# Reading an antibody interface on dihydroneopterin aldolase

An aspartate on a β-strand stands out in this site on dihydroneopterin aldolase from Methanopyrus kandleri, with histidine, tyrosine, tryptophan and arginine from the starting antibody Fv gathered around it. Every structure and binding outcome here comes from computation, not from experiment.

Target sequence: MKYFKRLSDRERAIFEAGITLGAIYHQFCGTPVSPGTAEEVAKCIERAALLQPCVIDARVEVDVSSEDTDNYGGYTEVSGRNLRVTIVTRCGEWEAVGKLEFIEELNYPLMWVEEIRRVEQ

Starting Fv: VH: EVQLVQSGAEVKKPGESLKISCKGSGYTFTDYHMGWVRQMPGKGLEWMGYIYPHLGWTRYSEKFKVQVTISADKSISTAYLQWSSLKASDTAMYYCARDRGPYEYRKGFDVWGQGTLVTVSS VL: DIVMTQTPLSLSVTPGQPASISCRSSQSVVNPYGEIFLHWYLQKPGQSPQLLIYEGSNRFSGVPDRFSGSGSGTDFTLKISRVEAEDVGVYYCMQTLMGLYTFGQGTKVEIK

Predicted structure:
């Protein structure tokens, strides 16, 4: 595809991991969630990720406890503090593992590429 | 040569546990997803789920999610399908199949095991 | 779940004649970028399934050119231009979109 011809397969695997993490964070934060619905919300996010280019697998967790919903509403929202995402992208012979996770020491929901590896055809 | 070699046929009684295996050779085991497919006698193919051995991640068909466990041992390039309590309705042929190579995300199963016949009867 | 429906479920063919098998999905198996997640398999009597066609129309290595796949969206067709005795078996379509795979019911092809 002409729009990606300036990228190696390795560079594209990294790009697609990063853009997918960013899209998940910005599209799904703010979504209402409870301890009883958290798993279904996480599965929906995984399925959305699996529609993206180069994404071969995804794992999403939304960590909601009853204490997180102690206001009388019984729910909270998906946020950088409770969302954990791992994305696997593969372009050609290259695989990247991207992560989104709240890092306590940074007080920040960090996105990064944890692994880049060459895989067999 | 890429090969998937499955464990031998099993004859079991209802309520017994079972773990069948699928050993991959001729390729890097951790580079591919490994799927499991059921075929009941005289019936079609049913996808059960997969494992991605590099990360140990599983995904199941909703039908099979609580009925079986899929696992792998990377050190011996082997995937497993396991029941804690077999039922007569689990009588079927079980295939492993790898999900294929580059460009490739989900191009389907390119190599299949020979099948493991599981017979569950009183 | 995406439901895959094959027609016909059974087909008797005179050797040398064409055969056509349809596969319809309950929703599109093409992603927003035009990639097709539809594949065809043959299971010969007493054998494991084997890949014939991947991504709608691509023949797998070693598959004769008398096999062809076509279609997009929800409607896909497998054609055999000249059926041979070795083509007997059950043909399956399978979708792989979003990591949850579904087979069609199968189409049994016999020589009459």
């Amino acid at each position: 595809m002409k729009y990606f011809k300036r990228l190696s397969d390795r560079e594209r695997a990294i790009f697609e991991a990063g853009i997918t993490l960013g899209a998940i964070y910005h599209q799904f934060c703010g979504t209402p969630v409870s301890p009883g619905t958290a798993e279904e919300v996480a599965k929906c996010i995984e399925r959305a990720a699996l529609l993206q280019p180069c994404v071969i697998d995804a794992r999403v967790e939304v960590d909601v406890s009853s204490e997180d919903t102690d206001n009388y509403g019984g729910y909270t929202e998906v946020s950088g503090r409770n969302l954990r995402v791992t994305i696997v992208t593969r372009c050609g012979e290259w695989e990247a593992v991207g992560k989104l996770e709240f890092i306590e020491e940074l007080n920040y929901p960090l996105m990064w590429v944890e692994e880049i590896r060459r895989v067999e055809q | 040569e890429v090969q998937l070699v499955q464990s031998g046929a099993e004859v079991k009684k209802p309520g017994e546990s079972l773990k069948i295996s699928c050993k991959g050779s001729g390729y890097t085991f951790t580079d591919y997803h490994m799927g499991w497919v059921r075929q009941m006698p005289g019936k079609g193919l049913e996808w059960m789920g997969y494992i991605y051995p590099h990360l140990g991640w599983t995904r199941y068909s909703e039908k099979f999610k609580v009925q079986v466990t899929i696992s792998a041992d990377k050190s011996i390039s082997t995937a497993y399908l396991q029941w804690s309590s077999l039922k007569a309705s689990d009588t079927a042929m079980y295939y492993c199949a790898r999900d294929r190579g580059p460009y490739e995300y989900r191009k389907g199963f390119d190599v299949w095991g020979q099948g493991t016949l599981v017979t569950v009867s009183s | 779940d995406i439901v895959m429906t094959q027609t016909p479920l059974s087909l008797s063919v005179t050797p040398g004649q064409p055969a056509s098998i349809s596969c319809r999905s309950s929703q599109s198996v093409v992603n927003p970028y035009g990639e097709i997640f539809l594949h065809w398999y043959l299971q010969k009597p007493g054998q494991s399934p084997q890949l014939l066609i991947y991504e709608g129309s691509n023949r797998f290595s070693g598959v004769p050119d008398r096999f062809s796949g076509s279609g997009s969206g929800t409607d896909f067709t497998l054609k055999i231009s000249r059926v041979e005795a070795e083509d007997v078996g059950v043909y399956y379509c399978m979708q792989t979109l979003m990591g949850l795979y579904t087979f069609g019911q199968g189409t049994k092809v016999e020589i009459k």

H: and L: mark the antibody's heavy and light chains, and residues without a prefix belong to the target. Numbering runs sequentially along each chain. The aspartate is D57, and each trial makes one mutation in the parent, meaning the best design so far.

## CDR-H3 beside R90

Trial 1 makes H:E104->R, replacing a glutamate that only grazes R90. The charge reversal is predicted to leave binding about the same, so the parent stays. The arginine finds no lasting partner, which suggests that charge matters little here.

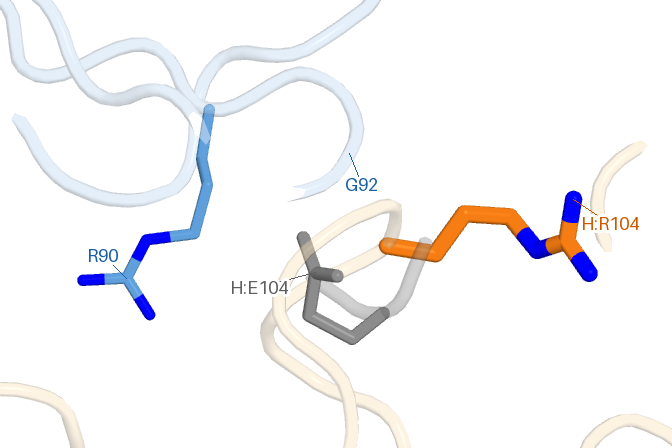
H:E104->R near R90 and G92, with the old side chain in gray, the new one in orange and target residues in blue. Throughout, dashed lines are the polar contacts of just the one model drawn; the text goes by what most predictions agree on, which may be fewer bonds.

In trial 2, H:P102->S replaces a proline lightly touching G92 and Q121. This is predicted to improve binding, and the variant becomes the parent. Serine rests against R90, and the H:R100 backbone gains a hydrogen bond to it, although H:R106 loses its bond to the I56 backbone. Removing proline's constraint probably lets the loop settle against R90.

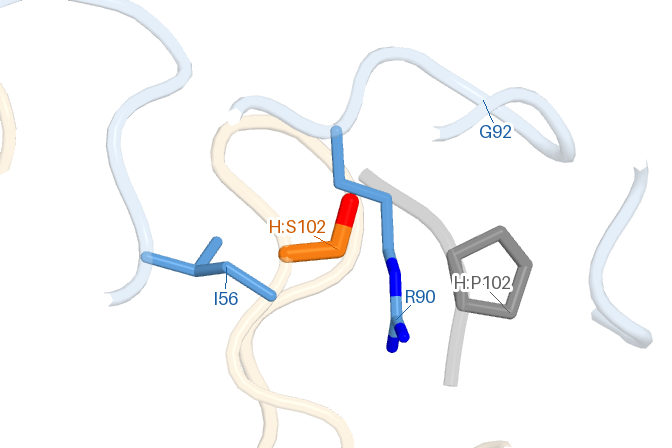
H:P102->S with I56, R90 and G92, the old binder overlaid on the new pose.

Trial 3, H:Y103->L, swaps out a ring lying against P53 and C54. Predicted binding hardly moves, and tyrosine stays. Leucine only brushes R12, C54 and R90, so the ring's packing may be dispensable or offset by gains elsewhere.

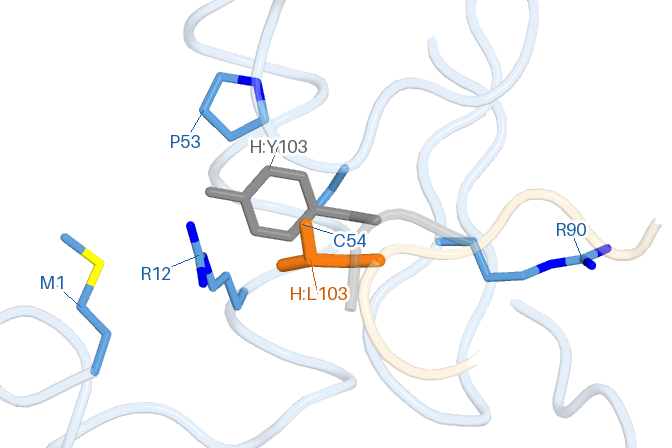
H:Y103->L among M1, R12, P53, C54 and R90.

## The strands bearing D57 and E115

H:H33 in CDR-H1 hydrogen-bonds to D57, and trial 4 removes its side chain with H:H33->G. The mutation is predicted to impair binding and is dropped. Glycine makes no stable contact, and H:Y50 stops packing against D57. The histidine seems both to engage the carboxylate and to support its neighbor.

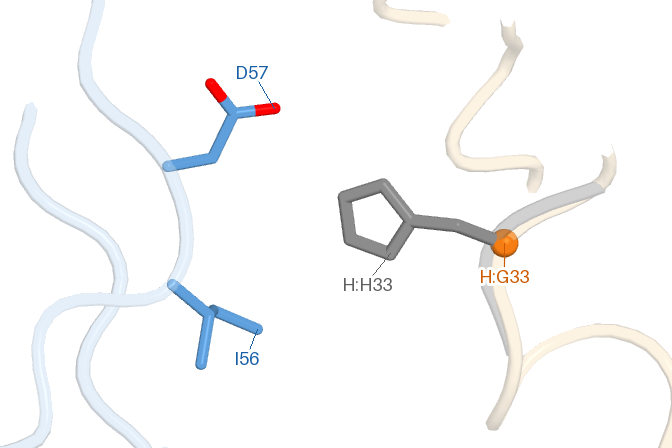
H:H33->G beside I56 and D57.

Trial 5 tests H:H54->Y in CDR-H2, where histidine lies against E115 and R117 and hydrogen-bonds to both. It is predicted to impair binding slightly, so histidine remains. Tyrosine preserves the packing and the bond to E115, but the missing bond to R117 may carry a small cost.

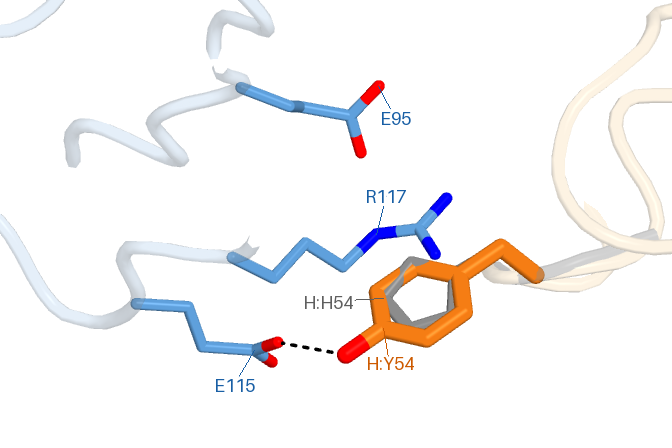
H:H54->Y facing E95, E115 and R117.

Trial 6 makes H:G101->R at a CDR-H3 glycine that just reaches I56. Predicted to improve binding slightly, it is carried forward. Arginine lies along I56 and hydrogen-bonds to its backbone, while the main chain at H:R101 and H:Y103 bonds to R90. The long side chain plausibly ties the loop to the strand, with lost hydrogen bonds from H:Y32 and H:R100 limiting the gain.

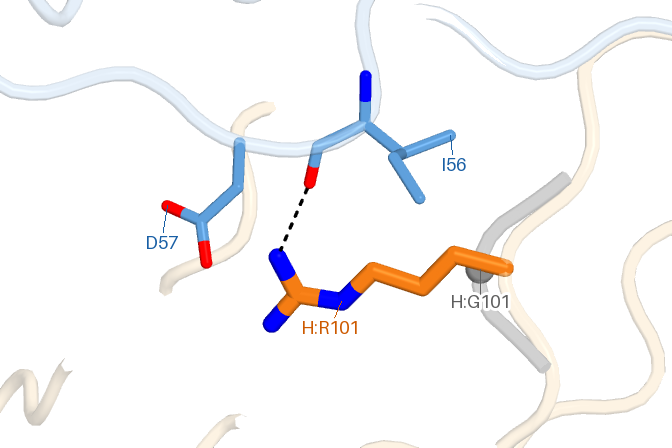
H:G101->R next to I56 and D57.

With H:H33->R, trial 7 again replaces the histidine bonded to D57. The change is predicted to impair binding severely and is discarded. Arginine does form a salt bridge with D57 and a hydrogen bond to the I56 backbone, so its own contacts do not explain the result. It may compete with H:R101, which picks up contacts at G92 and E93; H:T28 also lets go of E120. A complementary charge still has to fit among its neighbors.

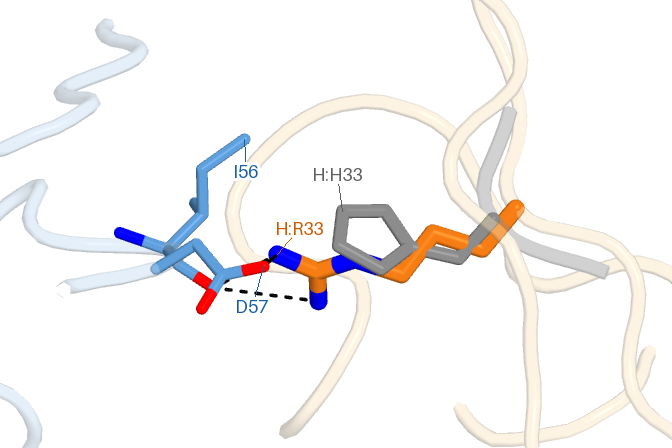
H:H33->R with I56 and D57.

## Around C54 and R117

Trial 8, H:Y103->D, changes the tyrosine that covers P53 and C54 and shares a backbone hydrogen bond with R90. No real change in binding is predicted, and the parent stands. Aspartate touches C54 and C91 and bonds to the G92 backbone. Together with leucine, this suggests a position that can trade one set of contacts for another.

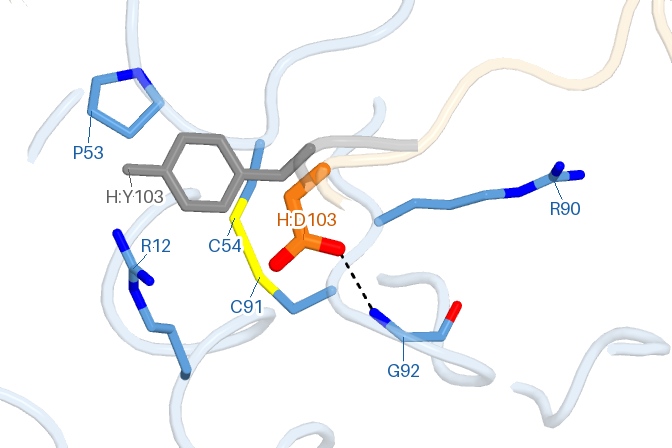
H:Y103->D among R12, P53, C54, R90, C91 and G92.

Trial 9 repeats H:H54->Y on the parent carrying H:R101, whose histidine still engages E115 and R117. This time predicted binding is about level, and the mutation is not kept. Tyrosine again packs against both residues while bonding only to E115. Across the two backgrounds, it looks like a close substitute with no advantage.

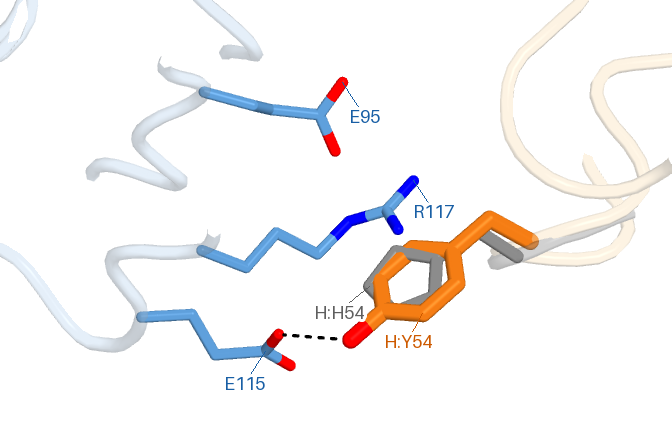
H:H54->Y near E95, E115 and R117.

In trial 10, the same histidine, spanning E115 and R117, undergoes H:H54->Q. Glutamine is predicted to impair binding and is set aside. It retains only packing against R117. A flat ring with a polar group apparently bridges this acid and base better than a flexible amide does.

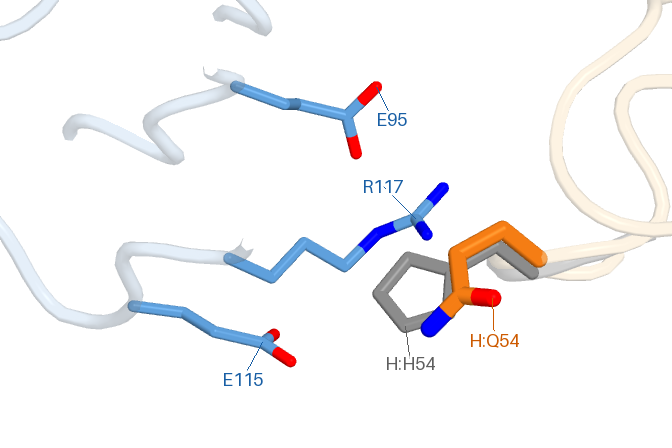
H:H54->Q alongside E95, E115 and R117.

## Between D57 and the target's C-terminus

Trial 11 makes H:R100->T. The arginine bonds to the backbones of G92 and E120 and leans on Q121, but sits near the like-charged R90. Binding is predicted to stay much the same, and the parent is retained. Threonine has no persistent contact, so relief from repulsion may balance the lost interactions.

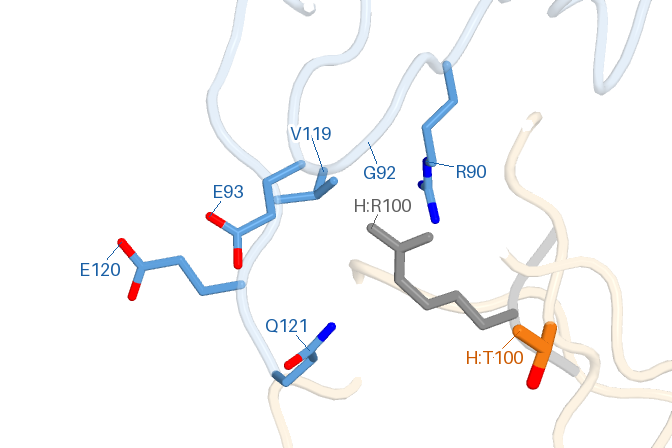
H:R100->T with R90, G92, E93, V119, E120 and Q121.

H:Y50 presses against D57 and hydrogen-bonds to it; trial 12 shortens it with H:Y50->A. This is predicted to impair binding, so tyrosine stays. Alanine makes no steady contact with the target. The likely cost is losing both a hydroxyl donor for the carboxylate and the ring that flanks it.

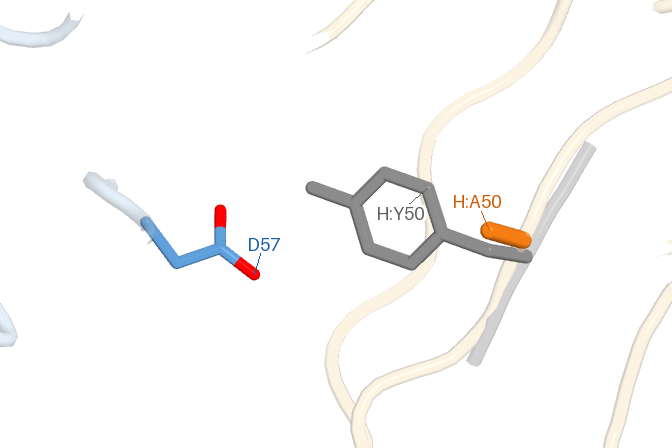
H:Y50->A opposite D57.

Trial 13, H:R100->Y, revisits the arginine that contacts G92, E120 and Q121 close to R90. The mutation is predicted to improve binding slightly and joins the parent. Tyrosine keeps the G92 backbone bond and nestles against R90, E120 and Q121, though H:T28 loses its hold on E120. Since threonine removes the charge without benefit, the gain probably depends on filling this space with an uncharged side chain.

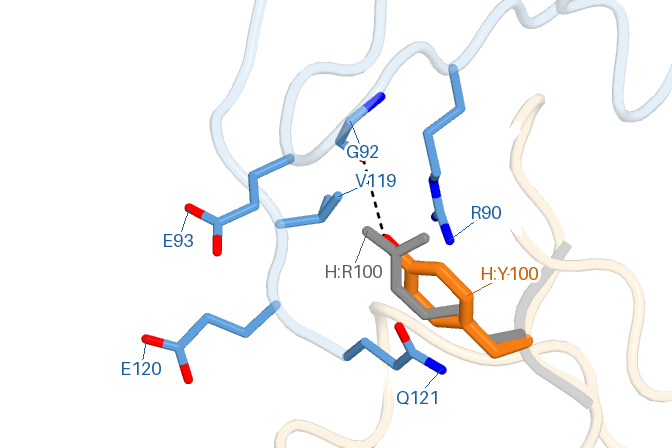
H:R100->Y amid R90, G92, E93, V119, E120 and Q121.

Trial 14 applies H:Y105->D to a tyrosine now resting on Q121. The prediction is essentially unchanged binding, and the mutation is left out. Aspartate also touches Q121, so this contact seems not to need a ring.

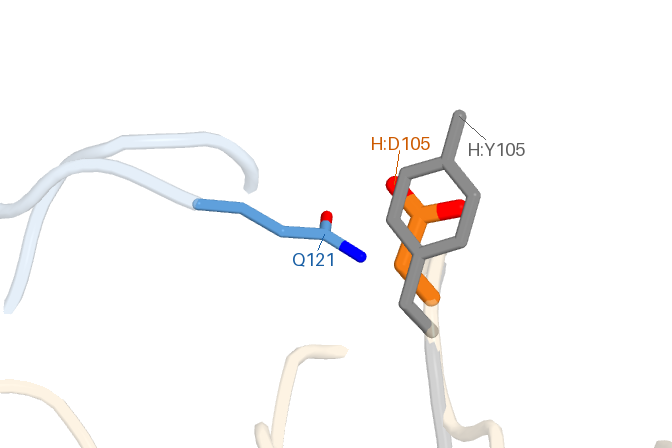
H:Y105->D beside Q121.

## The R47 helix and the adjoining strand

In CDR-L3, trial 15 makes L:L100->Q at a leucine that skims R47. With little effect on predicted binding, the parent stays. Glutamine forms no lasting contact, as might be expected at the fringe of the interface.

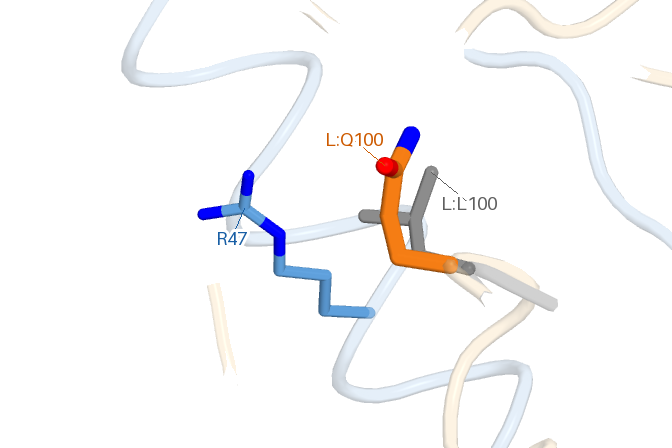
L:L100->Q near R47.

Trial 16 is H:W57->E, at a CDR-H2 tryptophan spread across D57, A58, R59, T86 and V88. It is predicted to impair binding greatly and is rejected. The variant cannot be placed reliably on the target, so its contacts are unknown. Presumably glutamate cannot replace the broad indole surface, and its charge would be unwelcome beside D57.

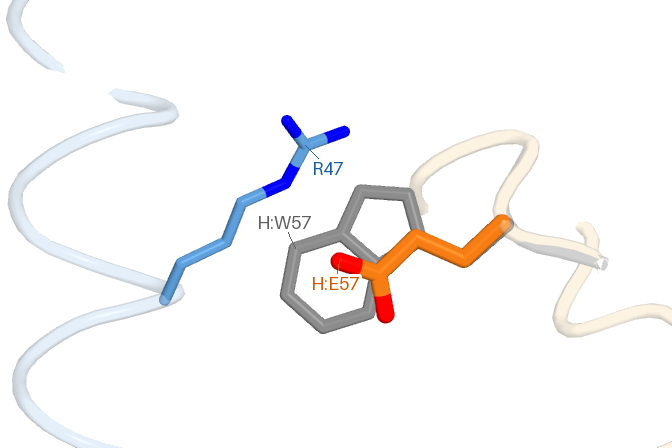
H:W57->E with R47 drawn, the old binder overlaid on the new pose.

Trial 17 introduces L:G99->W where glycine has only a glancing contact with L50. Predicted binding holds about steady, and glycine is kept. Tryptophan sits against L50 and I56 and bonds to the V55 backbone, while H:R106 loses its own bond to that backbone. This exchange may partly explain why the extra packing brings no benefit.

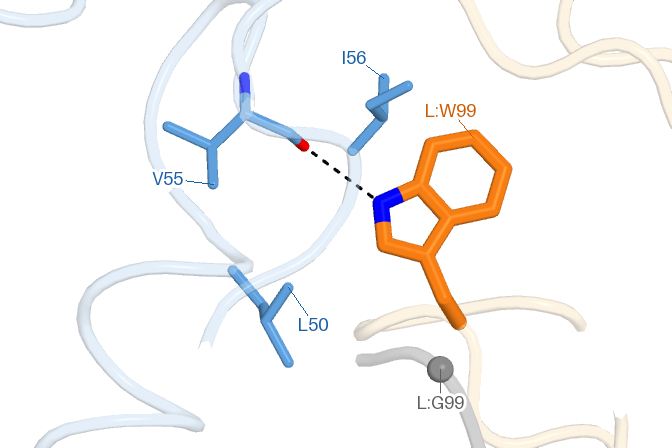
L:G99->W with L50, V55 and I56.

## The tip of CDR-H3

Trial 18, H:E104->T, replaces a glutamate that now bonds to the G92 backbone and lies near the acidic D9. It is predicted to be neutral for binding and is not adopted. Threonine scarcely reaches G92, but H:S102 gains a bond to that backbone, perhaps compensating.

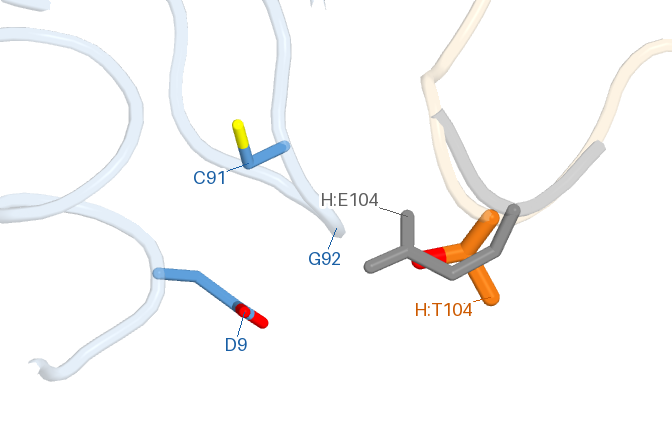
H:E104->T near D9, C91 and G92.

In trial 19, H:Y105->H alters the ring lying on Q121. Binding is predicted to be similar, so tyrosine remains. Histidine makes the same contact, as aspartate does, pointing to a permissive position.

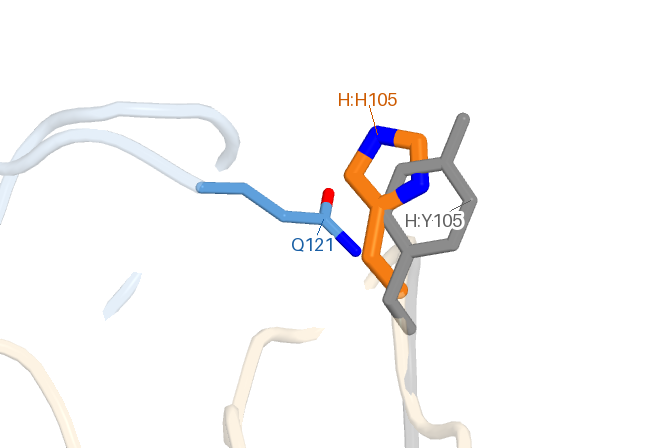
H:Y105->H next to Q121.

## The interface as a whole

The best design is the parent from trial 13, carrying H:P102->S, H:G101->R and H:R100->Y. Together, these adjacent CDR-H3 mutations are predicted to improve binding greatly over the start, and the interface is modelled with confidence.

Final Fv: VH: EVQLVQSGAEVKKPGESLKISCKGSGYTFTDYHMGWVRQMPGKGLEWMGYIYPHLGWTRYSEKFKVQVTISADKSISTAYLQWSSLKASDTAMYYCARDYRSYEYRKGFDVWGQGTLVTVSS VL: DIVMTQTPLSLSVTPGQPASISCRSSQSVVNPYGEIFLHWYLQKPGQSPQLLIYEGSNRFSGVPDRFSGSGSGTDFTLKISRVEAEDVGVYYCMQTLMGLYTFGQGTKVEIK

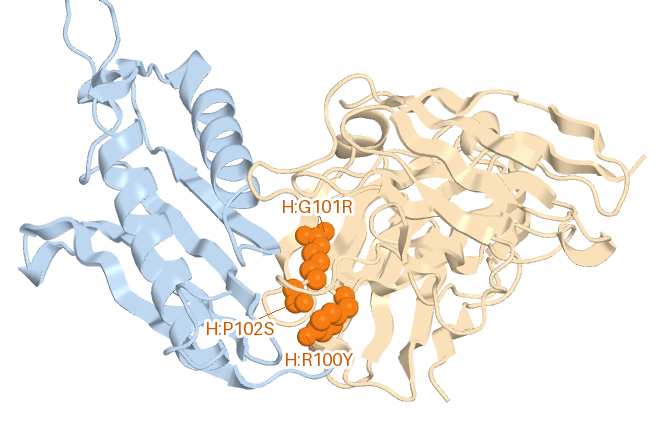
The whole final complex, with the target in pale blue, the binder in pale orange and side chains that differ from the start as orange spheres.

The predictions favor an aromatic core around D57, with H:H33 and H:Y50 supplying hydrogen bonds and H:W57 covering the neighboring strand surface. Facing E115 and R117, they favor a ring that can hydrogen-bond, with H:H54 at least as good as tyrosine. H:D31, H:Y52 and H:R59 add polar contacts, though their importance is untested.

In CDR-H3, the preference is for an uncharged ring at H:Y100 between R90 and the C-terminus, a long donor at H:R101 reaching I56 and, in the final model, D57, and the small, less constrained H:S102 against R90. H:Y103, H:E104, H:Y105, L:G99 and L:L100 tolerate the substitutions tried without predicted gain. The changes to avoid are stripping side chains from around D57, replacing H:H33 with arginine, giving up the ring at H:H54 and putting an acid in place of H:W57.